# A nanobody against a Clostridia PTS sugar transporter subunit IIB, mutation by mutation

The surface this binder covers is mixed. Exposed greasy side chains sit beside acidic and basic ones, and loops lie next to a helix near the end of the chain. The target is PTS sugar transporter subunit IIB from Clostridia, and the binder is a nanobody. Structures and binding changes alike are computed by a model that scores predicted interfaces; nothing here is measured, and whether any design really binds is unknown.

Target sequence: MKIITVCGMGLGTSLMMKMNIESVLKKLGKSAQIDNVDLGSIKGVDADLIIASKEMETRLNSLKCPKIFINNLIDQSELEQKLRDFFKN

Starting nanobody: EVQLVESGGGLVQAGGSLGLSCSASGLPFDDYRFGWYRQAPGKQREFVARIFLTGYTDYADTVKGRFTISRDNAKNTVYLQMNSLKPEDTAVYYCSSREFGSGTYWGQGTLVTVSS

In silico complex, binder last:
Amino acid sequence: MKIITVCGMGLGTSLMMKMNIESVLKKLGKSAQIDNVDLGSIKGVDADLIIASKEMETRLNSLKCPKIFINNLIDQSELEQKLRDFFKN
Amino acid sequence: EVQLVESGGGLVQAGGSLGLSCSASGLPFDDYRFGWYRQAPGKQREFVARIFLTGYTDYADTVKGRFTISRDNAKNTVYLQMNSLKPEDTAVYYCSSREFGSGTYWGQGTLVTVSS
Repeated sequence: MKIITVCGMGLGTSLMMKMNIESVLKKLGKSAQIDNVDLGSIKGVDADLIIASKEMETRLNSLKCPKIFINNLIDQSELEQKLRDFFKN
Repeated sequence: EVQLVESGGGLVQAGGSLGLSCSASGLPFDDYRFGWYRQAPGKQREFVARIFLTGYTDYADTVKGRFTISRDNAKNTVYLQMNSLKPEDTAVYYCSSREFGSGTYWGQGTLVTVSS
């Protein structure tokens, strides 16, 4: 399973987001390849899910890939809830 | 309008095999996730198998190793190959396609009966 992260504001935030996603996926019994991609490189990316900070929403709306937007990057509760919904039905 | 049409259901003996098909129209097939769900009499609908945009697959524990989901993007068709069938696999099988953030499209279902 391939997940792409998009963070607007630096490498440390990207690593934190990846670590949080990995932690939640392990809790859900799932695994994924997680790569970070800059906005300039997002066009043409082949992925099952894009996860990004909420401020990115207007820049990513035109992409067809399923998208999860996170308001608070350190809040694993928000991420877990949205990932559970992604995997149901 | 989106239409999902299942076919291939029927009566089969335990230990046998059966292949289901789901023909999808009215959506950009390559951009959608597809799944198979089933509902046995008196039970809630349960997840069986799912195939993602990249071809990644996910299975319920009860069918792992026996069932295989696949997709043919050229034919806008999703398949479920069911091997080593058991009486507990008896159910109406539904094809689904999820538009994330909205809802789920469902077919009308195809009945699979596995006799002992």

Numbering runs sequentially along each chain. In the starting model, the binder's CDR2 lies over the target's Met1, Asp46 to Asp48 and Phe86 to Phe87. CDR3 reaches the target's Asp85 and Ile68, and CDR1 sits near its Lys64. This design is the first baseline.

## D31T and E99R

Problem: Binder Asp31, in CDR1, packs against the target's Lys64. Binder Glu99, in CDR3, has no steady target contact. What happens when they become Thr and Arg together?

Solution: The pair is favored by the calculation and becomes the baseline. Thr31 still packs against target Lys64, and Arg99 only grazes that same residue. Binder Phe100 gains contact with target Asp85, while binder Phe52 loses target Asp48. These contacts don't clearly explain the gain, and the two mutations can't be separated.

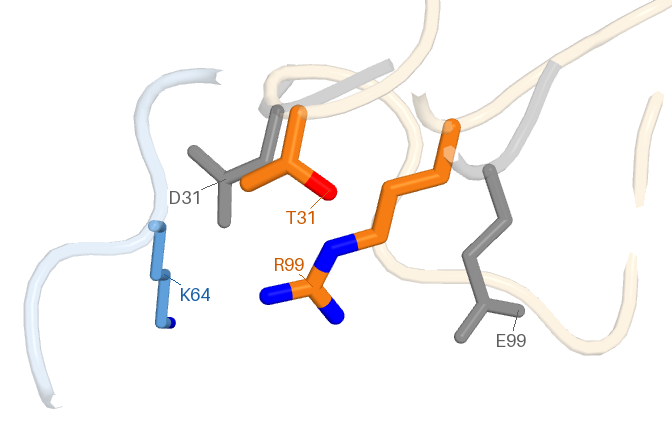
Close-up of D31T and E99R with the target's Lys64; the old side chains are gray, the new ones orange and the target's residues blue. Throughout, dashed lines are the polar contacts of just the one model drawn; the text goes by what most predictions agree on, which may be fewer bonds.

## F52W, Y56Q and F100Y

Problem: In CDR2, binder Phe52 packs on the target's Met1, Phe86 and Phe87, and binder Tyr56 on Met1. In CDR3, binder Phe100 packs on the target's Pro66, Ile68, Asp85 and Phe86. Does this triple change help?

Solution: The candidate is expected to be a stronger binder, and it is carried forward. Trp52 adds contact with target Asp48, Gln56 hydrogen-bonds to the backbone of target Met1, and Tyr100 trades target Pro66 for Lys82. Binder Asp58 loses its salt bridge with target Lys30. A likely reason is that the new side chains pair aromatic surface with polar groups, which suits a mixed patch, but no single mutation can take the credit.

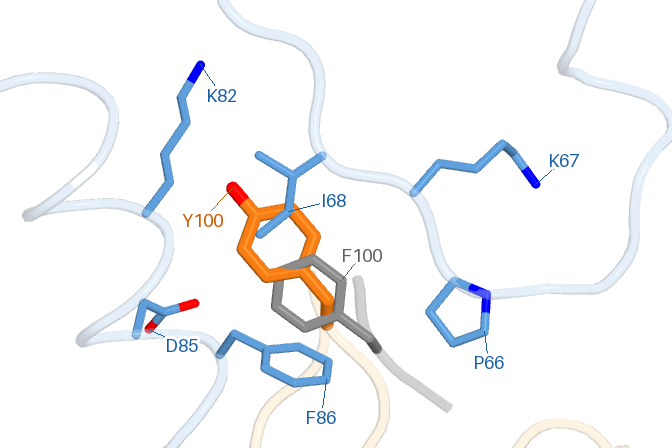
Close-up of F100Y with the target's Pro66, Lys67, Ile68, Lys82, Asp85 and Phe86.

## L53I

Problem: Binder Leu53, in CDR2, packs on the target's Pro66, and its backbone hydrogen-bonds to target Asp48. Ile has the same atoms, branched differently. Is that enough to matter?

Solution: The modelled interface improves, so Ile53 joins the baseline. The backbone hydrogen bond stays, and the side chain now touches target Asp48 as well as Pro66. Binder Arg99 also comes to rest on target Pro66. The different branching probably fits this spot more closely.

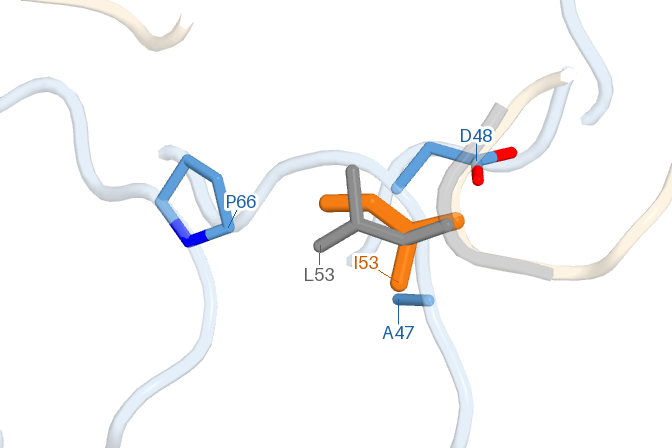
Close-up of L53I with the target's Ala47, Asp48 and Pro66.

## T54A, R98T and G101S

Problem: Binder Thr54, in CDR2, packs along the target's Asp46, Ala47 and Asp48, with backbone and side-chain hydrogen bonds to Asp48. In CDR3, binder Arg98 forms a salt bridge with target Asp85, hydrogen-bonds to its backbone and packs on Lys88; binder Gly101 makes only slight contact with Asp85. What if all three change?

Solution: Predicted binding is much weaker, and the baseline stands. The model finds no dependable placement for this candidate, so its new contacts can't be read. Thr98 has no charge to offer target Asp85, which may contribute, though the three mutations can't be told apart.

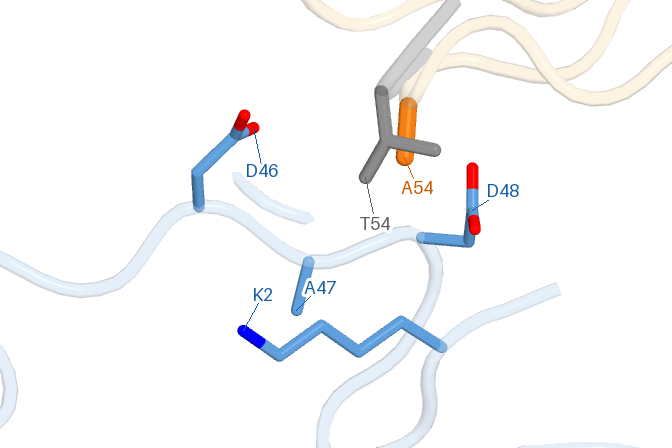
Close-up of T54A with the target's Lys2, Asp46, Ala47 and Asp48.

## T31W

Problem: Thr31, now in the binder's CDR1, packs on the target's Lys64. Would a large aromatic ring make more of this position?

Solution: The mutation is strongly disfavored by the calculation, and Thr31 stays. No trustworthy pose emerges, so there are no new contacts to compare. Since this is the only change, the bulk of Trp is a reasonable suspect, but that remains an inference.

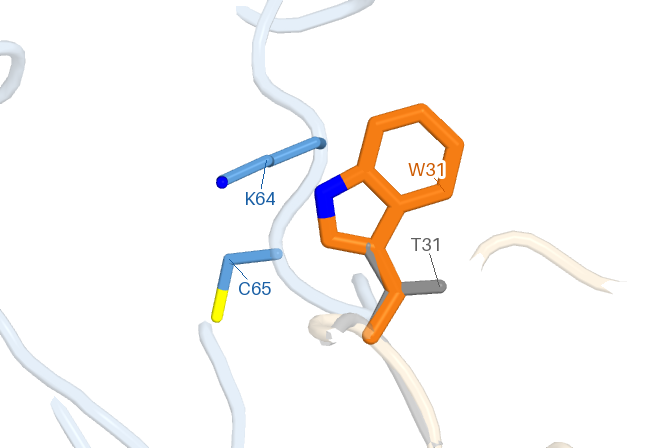
Close-up of T31W, laid onto the earlier design's pose, with the target's Lys64 and Cys65.

## T54V

Problem: Binder Thr54 returns, with its packing on the target's Asp46, Ala47 and Asp48 and its two kinds of hydrogen bond to Asp48. Val is about the same size but has no hydroxyl. Is the lost polarity costly?

Solution: The change is computed to be favorable, and Val54 enters the baseline. The packing and the backbone hydrogen bond survive; only the side-chain hydrogen bond goes. Elsewhere, binder Thr104 gains a hydrogen bond to target Asn89, while binder Trp106 loses its packing there. A nonpolar side chain of this size appears to suit the spot, with the backbone still serving target Asp48.

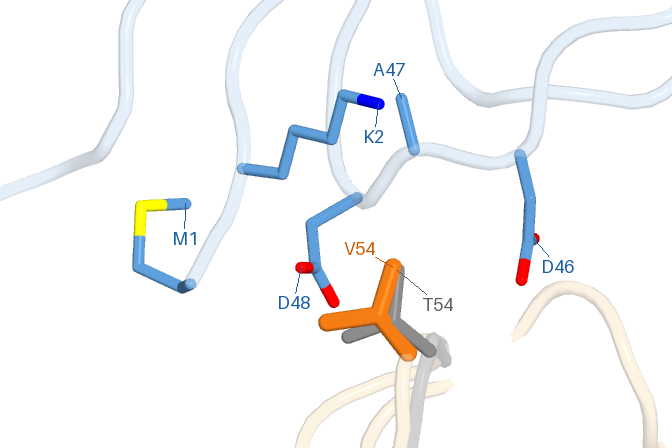
Close-up of T54V with the target's Met1, Lys2, Asp46, Ala47 and Asp48.

## D30Y, R33H and I53T

Problem: In CDR1, binder Asp30 forms a salt bridge with the target's Lys64, and binder Arg33 hydrogen-bonds to the backbone of target Phe86 and Lys88. In CDR2, binder Ile53 packs on target Asp48 and Pro66. Can all three be replaced?

Solution: The modelled interface deteriorates sharply, and the baseline is kept. The prediction gives no reliable arrangement to inspect. Tyr30 can't supply the negative charge that faced target Lys64, a plausible part of the loss, but the shares of the three mutations are unknown.

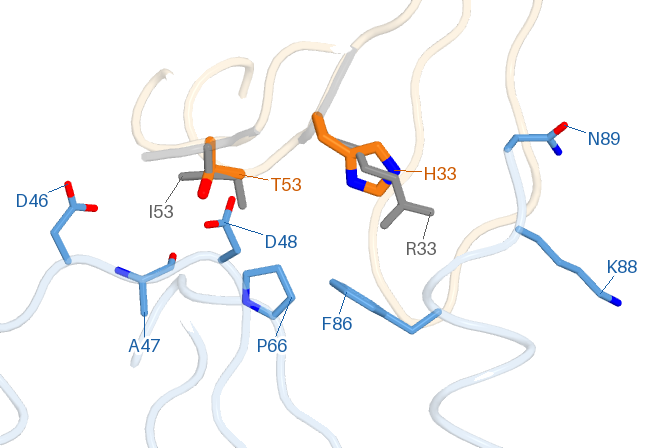
Close-up of I53T and R33H, laid onto the earlier design's pose, with the target's Asp46, Ala47, Asp48, Pro66, Phe86, Lys88 and Asn89.

## W52Y

Problem: Binder Trp52, in CDR2, spreads over the target's Met1, Asp48, Phe86 and Phe87. Tyr is also aromatic, but smaller. Can it stand in?

Solution: This candidate is expected to be a far weaker binder, so Trp52 remains. Tyr52 keeps only target Met1, losing Asp48 and both Phe residues. Binder Arg50 and Arg99 also end up near the like-charged target Lys30 and Lys67. The smaller ring probably covers too little of this greasy surface.

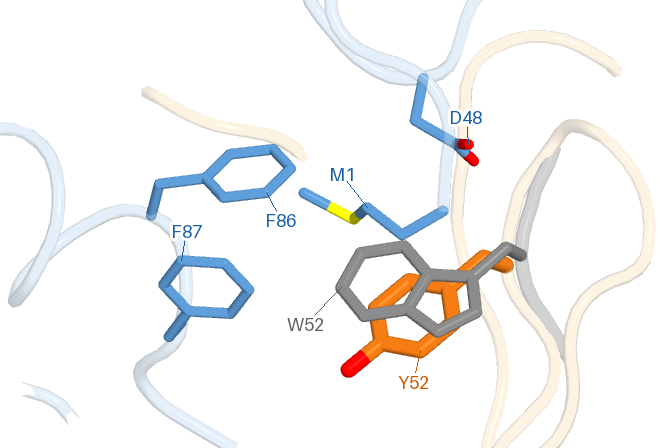
Close-up of W52Y with the target's Met1, Asp48, Phe86 and Phe87.

## S102V

Problem: Binder Ser102 sits in CDR3 without a steady contact to the target. Can a mutation here change anything?

Solution: Predicted binding is stronger, and Val102 becomes part of the baseline. Yet Val102 makes no steady target contact either. The one recorded shift puts binder Arg99 near target Lys67, a like charge that should not help. The contacts leave this gain unexplained.

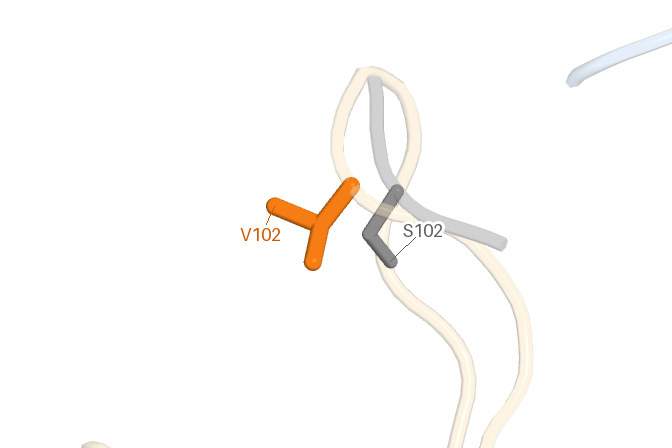
Close-up of S102V, where no target residue is close enough to be drawn.

## R98L and T104S

Problem: Binder Arg98, in CDR3, has its salt bridge with the target's Asp85, hydrogen bonds to the backbone of Asp85 and Lys88, and packing on Lys88. Binder Thr104, also in CDR3, hydrogen-bonds to and packs on target Asn89. What do Leu and Ser do in their place?

Solution: The pair is computed to be highly unfavorable and is dropped. Leu98 has only faint contact with target Phe86, Lys88 and Asn89, and Ser104 has no steady one. Binder Tyr100 also loses target Lys82, though Gln56 packs on Met1. Uncharged Leu can't replace the salt bridge, a likely factor, but the effect of Ser104 isn't isolated.

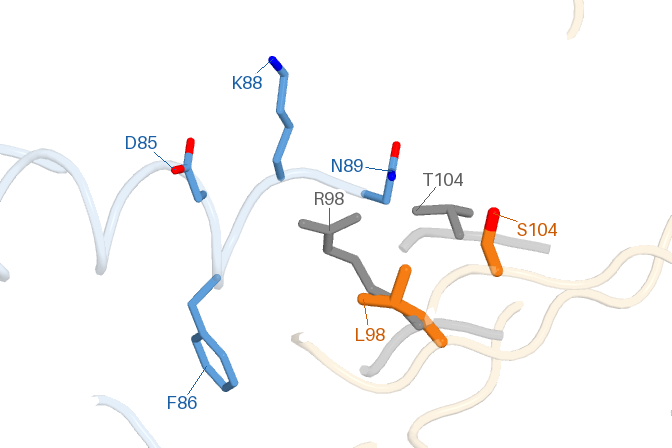
Close-up of R98L and T104S with the target's Asp85, Phe86, Lys88 and Asn89.

## R33Y, R99Q and Y100L

Problem: Binder Arg33 hydrogen-bonds to the backbone of the target's Phe86 and Lys88. Binder Arg99 hydrogen-bonds to the backbone of target Lys64 and packs on Pro66, though close to Lys67. Binder Tyr100 packs on target Lys67, Ile68, Lys82, Asp85 and Phe86. Do these replacements hold the surface?

Solution: Predicted binding is much weaker, and the baseline is unchanged. The model can't place this candidate with confidence. Leu100 lacks both the ring and the hydroxyl of Tyr, which may hurt, but three simultaneous mutations prevent a firm assignment.

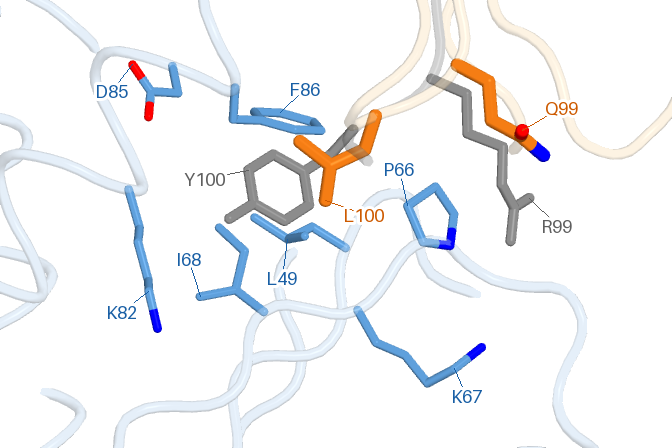
Close-up of Y100L and R99Q with the target's Leu49, Pro66, Lys67, Ile68, Lys82, Asp85 and Phe86.

## R50T

Problem: Binder Arg50, in CDR2, hydrogen-bonds to the backbone of the target's Asn89. Is a shorter polar residue sufficient?

Solution: By a wide margin, the calculation disfavors it, and Arg50 stays. Thr50 scarcely meets target Asn89. Binder Arg98 loses its salt bridge with target Asp85, and Thr104 loses its contacts with Asn89; Gln56 packing on Met1 is the only gain. Thr is probably too short to do the work of Arg.

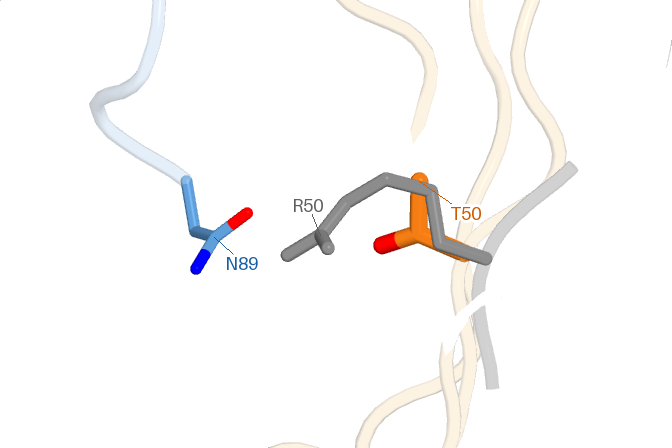
Close-up of R50T with the target's Asn89.

## Y100W

Problem: Binder Tyr100, in CDR3, packs on the target's Lys67, Ile68, Lys82, Asp85 and Phe86. Does a bigger aromatic residue do better?

Solution: The modelled interface deteriorates badly, and Tyr100 is retained. Trp100 nevertheless keeps every one of those contacts and adds a hydrogen bond to the backbone of target Lys82. Binder Tyr37 gains a hydrogen bond to target Asn89, while Thr104 loses its packing there. The contacts don't account for so large a drop.

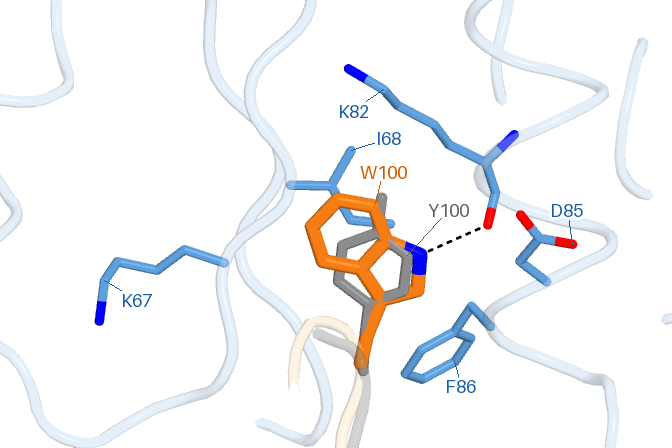
Close-up of Y100W with the target's Lys67, Ile68, Lys82, Asp85 and Phe86.

## R50D and T104I

Problem: Binder Arg50 hydrogen-bonds to the backbone of the target's Asn89, and binder Thr104 hydrogen-bonds to and packs on the same residue. What follows if they become Asp and Ile?

Solution: The candidate is expected to be a much weaker binder and is set aside. Its pose is too uncertain to yield new contacts. Asp50 is shorter than Arg and opposite in charge, so it is unlikely to replace it, but the share of Ile104 is unknown.

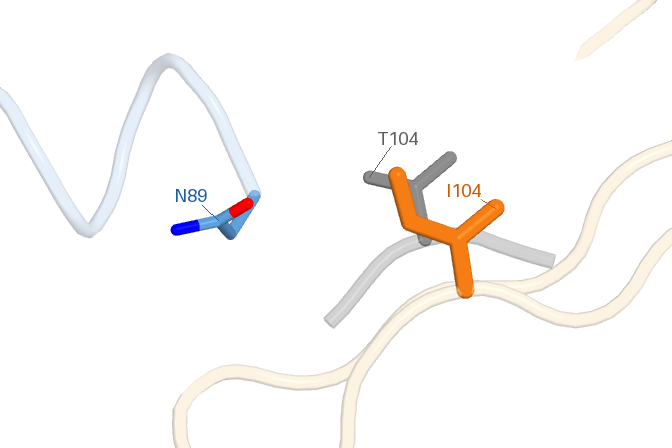
Close-up of T104I with the target's Asn89.

## R50Y and W52M

Problem: Two CDR2 neighbors change together. Binder Arg50 hydrogen-bonds to the backbone of the target's Asn89, and binder Trp52 packs on target Met1, Asp48, Phe86 and Phe87. Can Tyr and Met take over?

Solution: The pair is computed to be strongly unfavorable, leaving the baseline as it was. No settled interface is predicted. Met52 lacks the broad aromatic surface of Trp, a probable handicap, though the two mutations remain entangled.

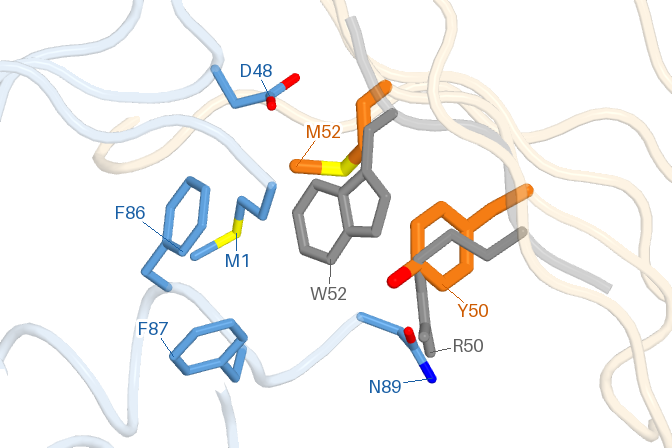
Close-up of W52M and R50Y with the target's Met1, Asp48, Phe86, Phe87 and Asn89.

## T104V

Problem: Binder Thr104, in CDR3, hydrogen-bonds to and packs on the target's Asn89. Val keeps the size and drops the hydroxyl. Does it serve as well here?

Solution: Predicted binding is far weaker, so Thr104 stays. Val104 has no steady target contact. Binder Arg50 now bonds to the side chain of target Asn89 instead of its backbone, and Arg98 shifts to the Asn89 backbone, giving up its salt bridge with Asp85. The missing hydroxyl is the likely cause.

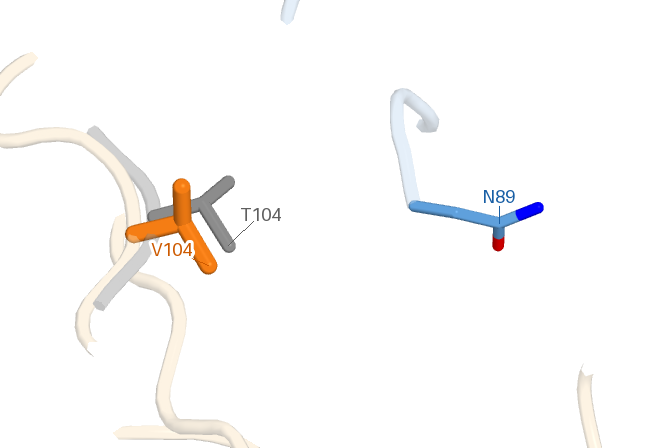
Close-up of T104V with the target's Asn89.

## The overall best design

The best design is the baseline that took in S102V. It is predicted to bind far more strongly than the start, and it carries D31T, E99R, F52W, Y56Q, F100Y, L53I, T54V and S102V.

Final nanobody: EVQLVESGGGLVQAGGSLGLSCSASGLPFDTYRFGWYRQAPGKQREFVARIWIVGQTDYADTVKGRFTISRDNAKNTVYLQMNSLKPEDTAVYYCSSRRYGVGTYWGQGTLVTVSS

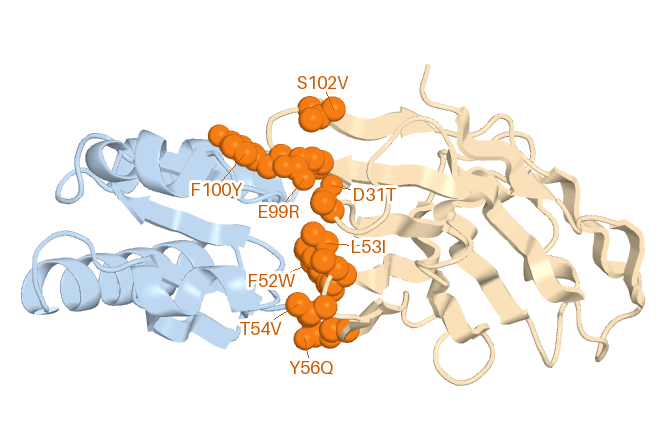
The whole final complex, with the target pale blue, the binder pale orange and the side chains that differ from the start as orange spheres.

## What this target wants from a binder

The predictions favor a broad aromatic side chain at binder position 52, over the target's Met1, Asp48, Phe86 and Phe87. Trp is preferred there, and shrinking it to Tyr is costly. Beside it, compact branched nonpolar residues suit positions 53 and 54: Ile over Leu, and Val over Thr.

Near the target's Asn89, the predictions favor Arg at 50 and Thr at 104. Thr at 50 and Val at 104 each do poorly alone, so avoid shortening the first or removing the hydroxyl from the second. Arg98 matches the acidic target Asp85, and Arg33 reaches the backbone of Phe86 and Lys88. Keeping both is sensible, though their replacements were tried only alongside other mutations.

At position 100, Tyr is favored over Trp for reasons the contacts don't show; its advantage over Phe or Leu isn't isolated. At 31, keep Thr rather than bulky Trp. Arg99 and Gln56 belong to favored combinations, so their own value is uncertain, and the benefit of Val102 is unexplained.

The same swap can have opposite effects: Thr to Val is favored at 54, where the packing survives, and disfavored at 104, where the contact with target Asn89 is lost. Judge each mutation by what its own position does.